User: The target is Holliday junction resolvase, and the binder is a nanobody, with each chain numbered sequentially.
Target sequence: MDRKNYDGPFFDDCIKVEVIFYMKAPKTLSKEPTQRSKDKTIQIYQNFVRELIWHAKKPDIDNLIKAVFDSISDAGYDRIQKSGIVWSDDNIVCDLRAKKKYSQNPRIKVRIEEIDR
Starting binder sequence: QVKLEESGGGLVQAGGSLRLSCAASERFTSNADFAWFRQAPGAEREFVAVIEWREGRTYYADSVKGRFTISRDNAKVTVYLQMNNLKREDTAVYFCAVFIIVRRRPVLEVDIYWGQGTQVTVSS

Predicted structure:
Amino acid sequence: MDRKNYDGPFFDDCIKVEVIFYMKAPKTLSKEPTQRSKDKTIQIYQNFVRELIWHAKKPDIDNLIKAVFDSISDAGYDRIQKSGIVWSDDNIVCDLRAKKKYSQNPRIKVRIEEIDR
Amino acid sequence: QVKLEESGGGLVQAGGSLRLSCAASERFTSNADFAWFRQAPGAEREFVAVIEWREGRTYYADSVKGRFTISRDNAKVTVYLQMNNLKREDTAVYFCAVFIIVRRRPVLEVDIYWGQGTQVTVSS
Repeated sequence: MDRKNYDGPFFDDCIKVEVIFYMKAPKTLSKEPTQRSKDKTIQIYQNFVRELIWHAKKPDIDNLIKAVFDSISDAGYDRIQKSGIVWSDDNIVCDLRAKKKYSQNPRIKVRIEEIDR
Repeated sequence: QVKLEESGGGLVQAGGSLRLSCAASERFTSNADFAWFRQAPGAEREFVAVIEWREGRTYYADSVKGRFTISRDNAKVTVYLQMNNLKREDTAVYFCAVFIIVRRRPVLEVDIYWGQGTQVTVSS
């Protein structure tokens, strides 16, 4: 393995995957409150900053999951080289959890863990 | 916050060339890989190429091998996709992505950032 100082993320046995889609927020949520704002408005903004506000709009989460899985398994470069974040086939994802939330830092967070059988 | 900005797309005749750029808003530590993906209308997003930031190793989809080259400029924190001998089937929106390992233990945690895409249209 050419990259000896990393834990080698290629997986070819049962895995548990959590995906969090952090979505861009509309101005109604992302607008910073003022000193004159009501307590409820301030609390909602604080929850938004902490990435605790659920995203209940398009796109549908199943479409997002497919796009991410295609990206991770289809990164292609790791199937033989055993580097990166690629797993061998989507069929080894045995436990999947997915969430959509608003964030100031839009991104996709993926957590991957082997499952003991 | 990592932001990726693609540029360099446009209209080109078949057999022509284009160079796409993907500029990152921040320098990366180790364990970041940059990739290009593309998506034609009505199709699924497709892997094109990847370059490892630290070691510079590259890998390509079979459909573009020998025609496309991914490269980087560390000083500008920019990744390029040189596309030669373009074909009509290369018409797509091209997306840049970066995969950043945030934590290896106790659970592998990766953040993926996507650009907004740049259109490439290959005419006959």
Every structure here is predicted, and each binding call comes from scoring the modelled interface, so nothing has been measured. With the starting design as the reference, what does the Val50Ile/Glu55Arg mutant do? Both positions are in CDR2.

Advisor: Predicted binding is essentially unchanged, so the starting design stays the reference. Neither Val50 nor Glu55 has a steady target contact. In the mutant, Ile50 rests against the target's Ser83, and Arg55 forms a salt bridge with the target's Asp7. The new contacts bring no visible gain, and the model doesn't show why.

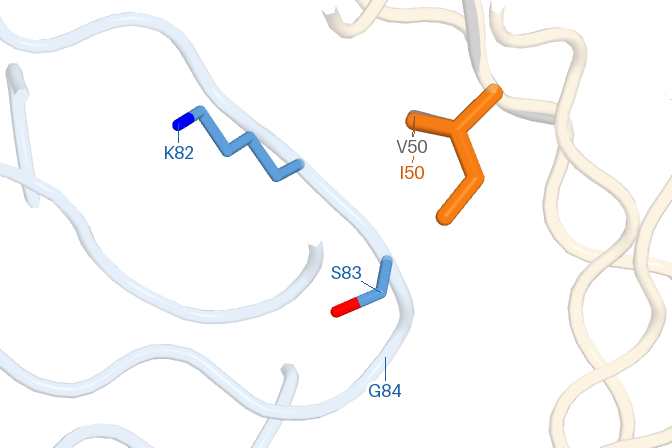
Close-up of Val50Ile, with the old binder laid onto the new pose, near target Lys82, Ser83 and Gly84; the old side chain is gray, the new one orange and the target blue. Dashes in these pictures mark polar contacts in a single prediction; a bond that most other predictions lack is treated as absent in the text.

User: Next, Asp33Phe in CDR1 with Arg57Ile in CDR2?

Advisor: This mutant is expected to be a stronger binder, and it becomes the reference. Asp33 only grazes the target's Gly84, whereas Phe33 lies against Gly84 and Ile85. An aromatic ring probably suits nonpolar Ile85 better than a carboxylate does. Position 57 has no steady contact before or after. The pose also shifts, and binder Phe99 gains the target's Ser71 and Ile72, so the improvement can't be assigned to one substitution.

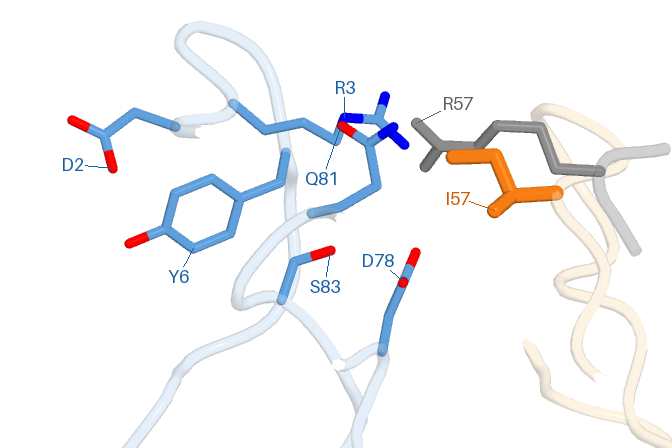
Close-up of Arg57Ile, with target Asp2, Arg3, Tyr6, Asp78, Gln81 and Ser83.

User: From that reference, what about two CDR3 substitutions, Leu108Lys/Ile112Phe?

Advisor: The modelled interface deteriorates, and the reference stands. Leu108 sits on the target's Pro9, Phe11 and Ile112, with its backbone paired to Ile112. Lys108 pairs with Glu114 instead, and its side chain hydrogen-bonds to the backbone of Phe10. Phe112 still touches the target's Ile72, but its backbone partner changes from Ile108 to Val110. CDR3 has thus slid along the target strand. A likely cost is the loss of contacts elsewhere, including the salt bridge between binder Arg54 and target Asp7.

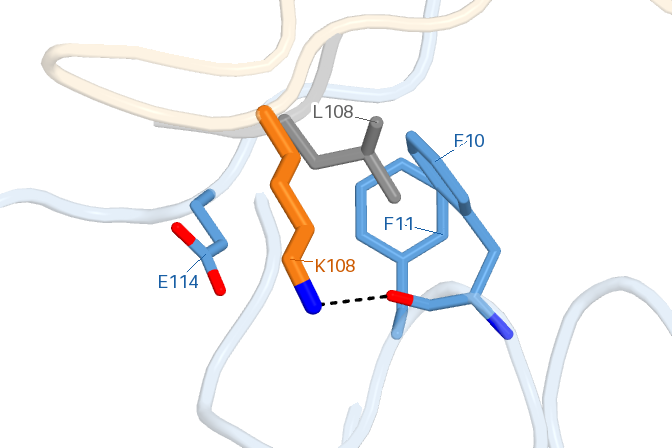
Close-up of Leu108Lys, with the old binder laid onto the new pose, near target Phe10, Phe11 and Glu114.

User: And Glu55Tyr with Asp111Glu, which keeps the acid in CDR3 but lengthens it?

Advisor: Predicted affinity is lower, so the reference is kept. Asp111 forms salt bridges with the target's Arg107 and Lys109, while Glu111 keeps only the one with Arg107. Tyr55 adds no more than a glancing contact with Asn5. The longer acid may fit this pair of basic residues less well, though the two substitutions aren't separated.

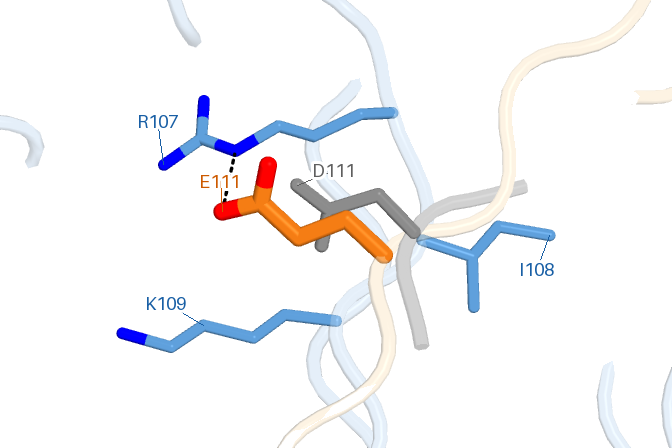
Close-up of Asp111Glu, with target Arg107, Ile108 and Lys109.

User: What happens with Ile112Asp/Tyr113Gln, at the end of CDR3?

Advisor: Predicted binding is sharply reduced, and the reference doesn't move. Ile112 packs against the target's Ile72 and pairs through its backbone with Ile108. Tyr113 hydrogen-bonds to Asn105 and lies on Arg107. In the mutant, neither new residue can be placed with confidence. A charged Asp is probably a poor replacement for a nonpolar side chain facing Ile72, but the share due to Gln113 is unknown.

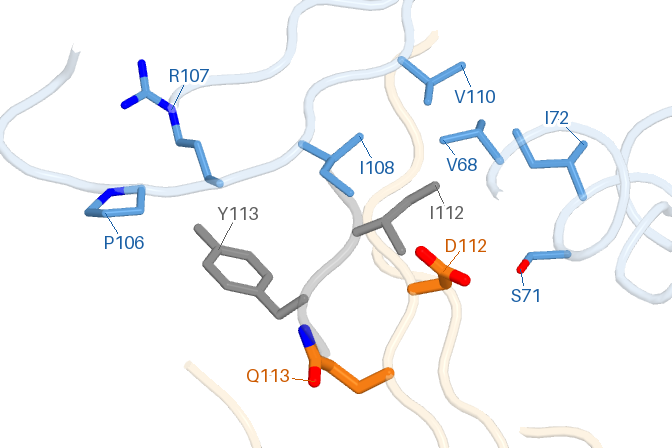
Close-up of Ile112Asp and Tyr113Gln, with target Val68, Ser71, Ile72, Pro106, Arg107, Ile108 and Val110.

User: How does Leu108Glu/Tyr113Asn compare?

Advisor: It is expected to be a much weaker binder, and the reference remains. Glu108 keeps the neighbors Leu108 had, the target's Pro9, Phe11 and Ile112, along with the backbone pairing. That places a negative charge among mostly nonpolar side chains, a plausible penalty. Asn113 loses the hydrogen bond to Asn105 and has only marginal contact with Pro106 and Arg107. Either change could contribute.

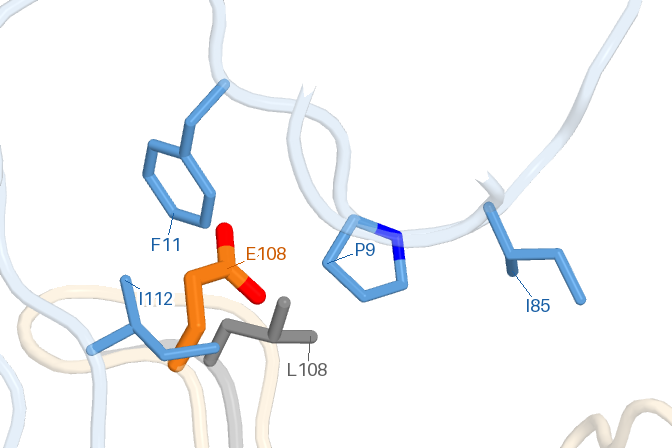
Close-up of Leu108Glu, with target Pro9, Phe11, Ile85 and Ile112.

User: Now Phe33Arg/Glu55Trp, which puts a positive charge at position 33?

Advisor: The predictions call it even, so the reference is unchanged. Phe33 packs on the target's Gly84 and Ile85. Arg33 replaces that with a salt bridge to Asp78, hydrogen bonds to the backbone of Ala75 and Tyr77, and packing on Gly76 and Ile85. Trp55 finds no steady partner. The pose shifts, and the salt bridge between binder Arg54 and target Asp7 disappears, which may offset the new polar contacts.

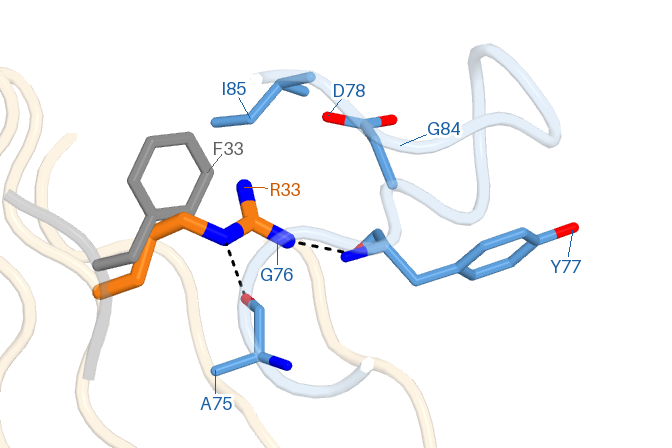
Close-up of Phe33Arg, with target Ala75, Gly76, Tyr77, Asp78, Gly84 and Ile85.

User: What about Tyr59Phe in CDR2 with Glu109Ile in CDR3?

Advisor: There is no clear change in predicted binding, and the reference holds. Tyr59 packs on the target's Arg79, while Phe59 turns to Tyr77 and Asp78. Glu109 has salt bridges with Lys109 and Arg111; Ile109 gives them up and keeps only packing on Lys109. The pair comes out level, so the contacts don't reveal whether one change compensates for the other.

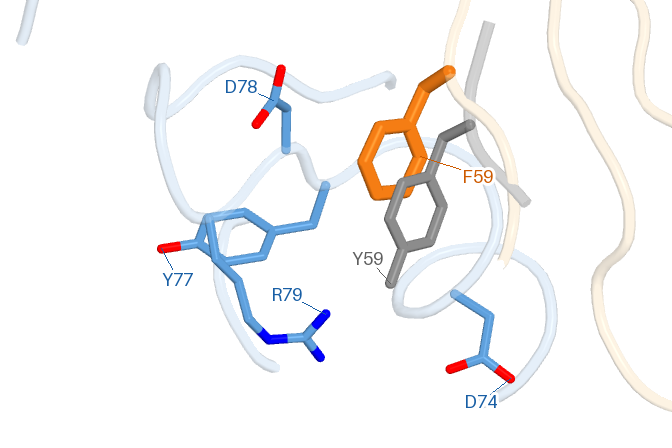
Close-up of Tyr59Phe, with target Asp74, Tyr77, Asp78 and Arg79.

User: And two CDR2 substitutions, Arg54Lys/Tyr59Arg?

Advisor: Again the predicted affinity is about the same, and the reference stays. Lys54 loses the salt bridge that Arg54 makes with the target's Asp7. Arg59 gains hydrogen bonds to the backbone of Asp74, Ala75 and Tyr77, and packs on Tyr77 and Asp78. These may balance, since one polar contact goes as others arrive.

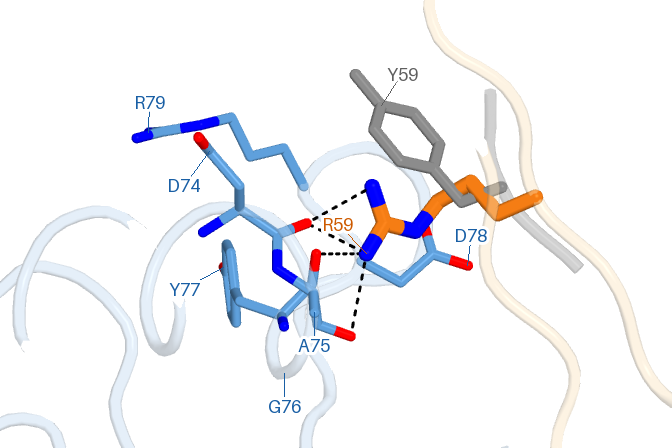
Close-up of Tyr59Arg, with target Asp74, Ala75, Gly76, Tyr77, Asp78 and Arg79.

User: Next is Asn31Arg in CDR1 with Leu108Thr in CDR3?

Advisor: The modelled interface improves, and this mutant becomes the new reference. Asn31 has no steady contact, while Arg31 packs on the target's Tyr6. Thr108 keeps Pro9, Phe11 and the backbone pairing with Ile112, but gives up side-chain packing on Ile112. Binder Tyr59 also gains a hydrogen bond to the backbone of Tyr77. The new contact from Arg31 is a reasonable source of the gain, but nothing isolates it from Thr108.

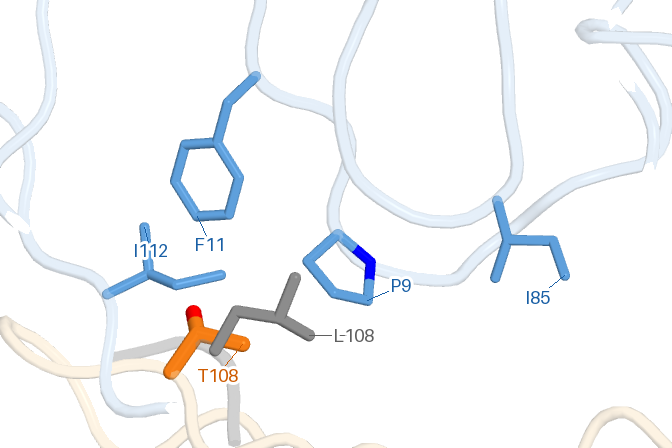
Close-up of Leu108Thr, with target Pro9, Phe11, Ile85 and Ile112.

User: With Thr108 now in the reference, what does Thr108Met/Val110Gln do?

Advisor: It is expected to hurt badly, so the reference is retained. Met108 actually touches more of the target, adding Val86 and Ile112 to Pro9 and Phe11. Gln110 keeps the backbone pairing that Val110 has with the target's Val110. Small contacts are lost at binder Gln1 and Pro106, but the contacts don't account for so large a drop.

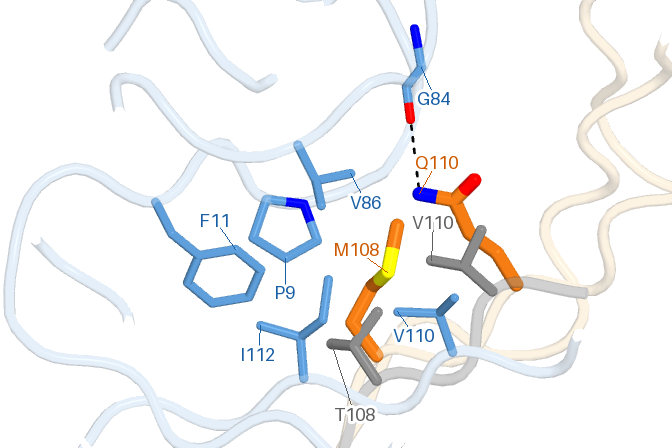
Close-up of Thr108Met and Val110Gln, with target Pro9, Phe11, Gly84, Val86, Val110 and Ile112.

User: How about Phe33Ala/Thr108Ile?

Advisor: This one is predicted to bind less well, and the reference stands. Ala33 still reaches the target's Ile85, but with a much smaller side chain, which probably weakens that nonpolar contact. Ile108 keeps Pro9 and Phe11 and adds Ile112. The pose shifts as well: binder Ile57 leaves Met1, and Tyr59 loses its hydrogen bond to the backbone of Tyr77.

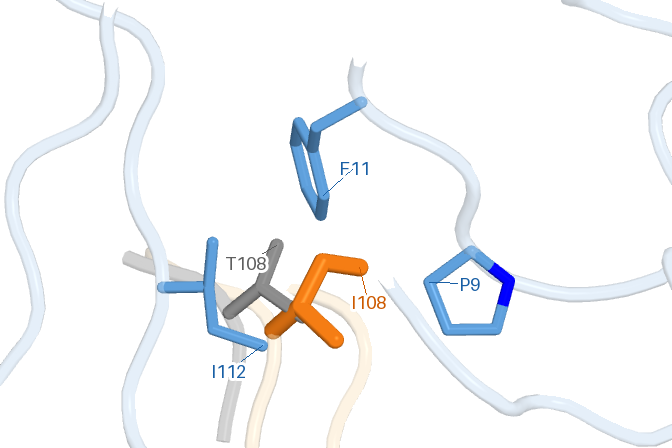
Close-up of Thr108Ile, with target Pro9, Phe11 and Ile112.

User: And Thr108Asn with Tyr113Phe?

Advisor: Predicted binding is reduced, so the reference carries on. Asn108 keeps the backbone pairing with Ile112 but loses packing on the target's Pro9 and Phe11. Phe113 still lies on Arg107, yet without a hydroxyl it can't make Tyr113's hydrogen bond to Asn105. Both losses may matter, and the mutant doesn't separate them.

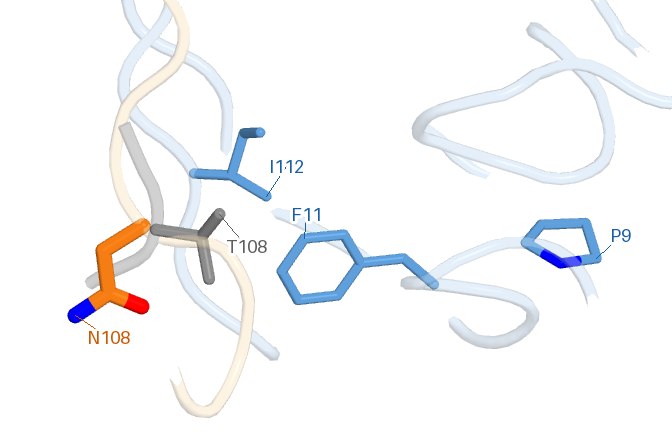
Close-up of Thr108Asn, with target Pro9, Phe11 and Ile112.

User: What about Arg103Glu/Ile112Asn, both in CDR3?

Advisor: The modelled interface deteriorates severely, and the reference is kept. Arg103 packs on the target's Pro9, and Ile112 on Ile72. Neither replacement settles into a reliable position. Polar Asn is likely a poor match for Ile72, as Asp seemed to be, though the charge reversal at 103 could also contribute.

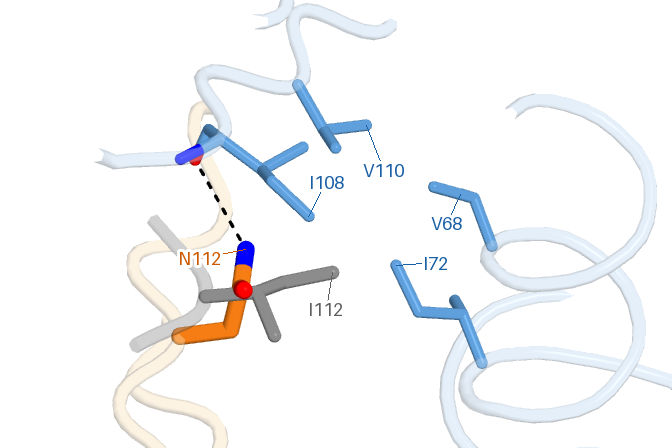
Close-up of Ile112Asn, with target Val68, Ile72, Ile108 and Val110.

User: Then Ile57Ser/Val110Thr?

Advisor: It is expected to be a weaker binder, leaving the reference in place. Ile57 now packs on the target's Met1 and Asn5, and the small, polar Ser57 loses both, a likely part of the cost. Thr110 preserves the backbone pairing with Val110. Binder Tyr59 also loses its contacts with Tyr77.

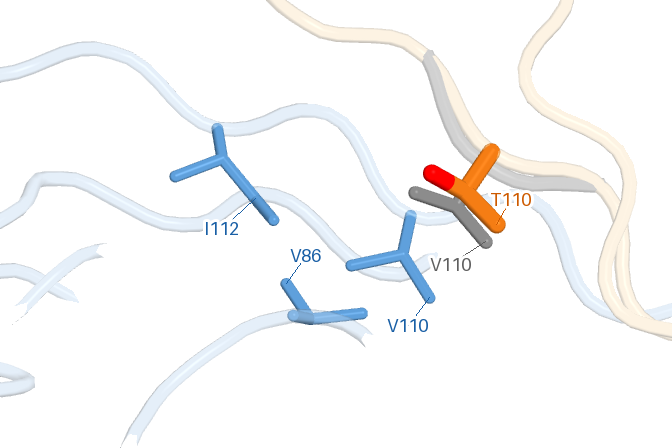
Close-up of Val110Thr, with target Val86, Val110 and Ile112.

User: What if position 57 gets larger instead, in Glu55Gly/Ile57Trp?

Advisor: Predicted affinity is higher, and this mutant takes over as the reference. Trp57 packs on the target's Arg3, Asn5, Tyr6 and Ile85, a wider patch than Ile57 covers. Its large aromatic surface is a plausible reason for the gain. Position 55 has no steady contact either way, but a contribution from Gly55 can't be excluded. Binder Phe33 and Arg103 also come to rest on Phe10.

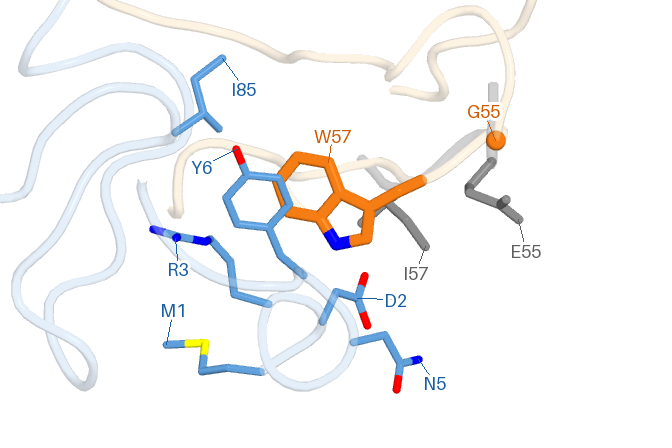
Close-up of Ile57Trp and Glu55Gly, with target Met1, Asp2, Arg3, Asn5, Tyr6 and Ile85.

User: From there, Glu109Val/Val110Tyr?

Advisor: Predicted binding is reduced, and the reference stays put. Val109 still packs on the target's Lys109 and Arg111 but loses both salt bridges. Tyr110 keeps the backbone pairing, hydrogen-bonds to the backbone of Pro9, and packs on Val86 and Ile112. Losing the salt bridges may hurt, but the earlier Ile109 mutant lost them too and came out level, so the cause remains open.

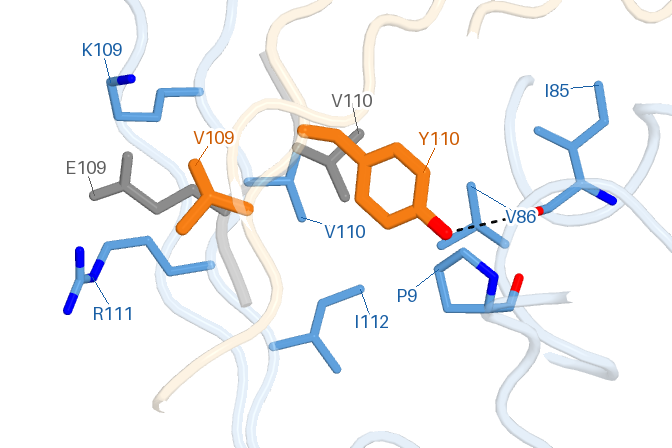
Close-up of Val110Tyr and Glu109Val, with target Pro9, Ile85, Val86, Lys109, Val110, Arg111 and Ile112.

User: And Arg103Ile/Asp111Trp?

Advisor: This is expected to hurt, so the reference isn't replaced. Ile103 moves from the target's Phe10 to Pro9. Trp111 still packs on Lys109 but, being uncharged, can't keep the salt bridge Asp111 makes there. That loss is a likely factor, though the change at 103 came with it.

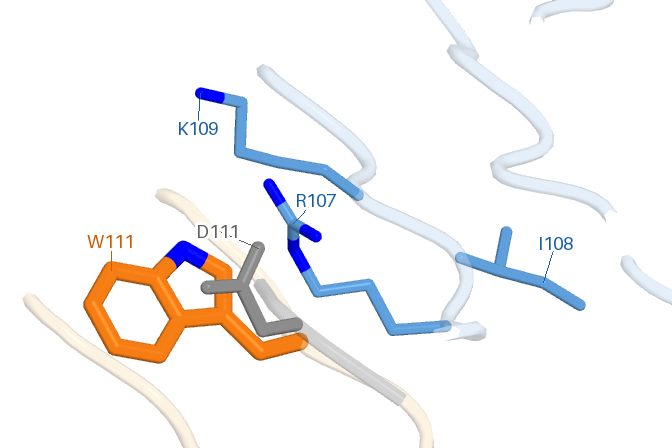
Close-up of Asp111Trp, with target Arg107, Ile108 and Lys109.

User: Which design is the best overall?

Advisor: The Glu55Gly/Ile57Trp mutant, which also carries Arg31, Phe33 and Thr108, is predicted to bind far better than the starting design.
Final binder sequence: QVKLEESGGGLVQAGGSLRLSCAASERFTSRAFFAWFRQAPGAEREFVAVIEWRGGWTYYADSVKGRFTISRDNAKVTVYLQMNNLKREDTAVYFCAVFIIVRRRPVTEVDIYWGQGTQVTVSS

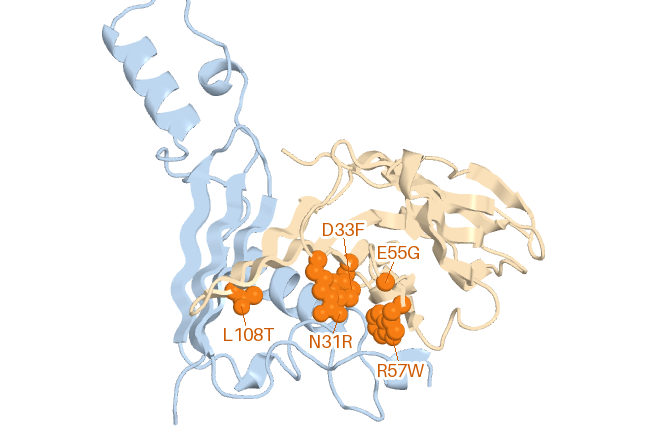
The whole final complex, with the target pale blue, the binder pale orange, and the side chains that differ from the start shown as orange spheres.

User: So what does this target want from a binder?

Advisor: The predictions favor a CDR3 strand paired with the target's strand from Arg107 to Ile112, and CDR1 and CDR2 side chains covering its N-terminal loop.

In CDR3, position 112 favors Ile against the target's Ile72; every mutant with Phe, Asp or Asn there scores worse, the polar two by a wide margin. Tyr113 is favored for its hydrogen bond to Asn105, and Asp111 for its salt bridge to Lys109. Val110 is best left alone, since mutants with Gln, Thr or Tyr all fall behind despite intact backbone pairing. Thr is the best choice seen at 108, but the reason is unclear, as both polar and nonpolar replacements lose. All these verdicts come from paired substitutions, so each keeps some doubt.

In CDR2, a large aromatic at 57 looks best: Trp improves on Ile, while Ser goes with a loss. In CDR1, Phe33 suits the patch around Phe10 and Ile85, although Arg33 comes out level. Arg31 ends up in a salt bridge with the target's Asp7.

Some positions are more forgiving. Phe or Arg at 59 makes little difference, and Glu109 tolerates Ile in one pairing. What the predictions advise against is an acid facing the target's nonpolar residues at 108 or 112, or the loss of the acid that meets Lys109.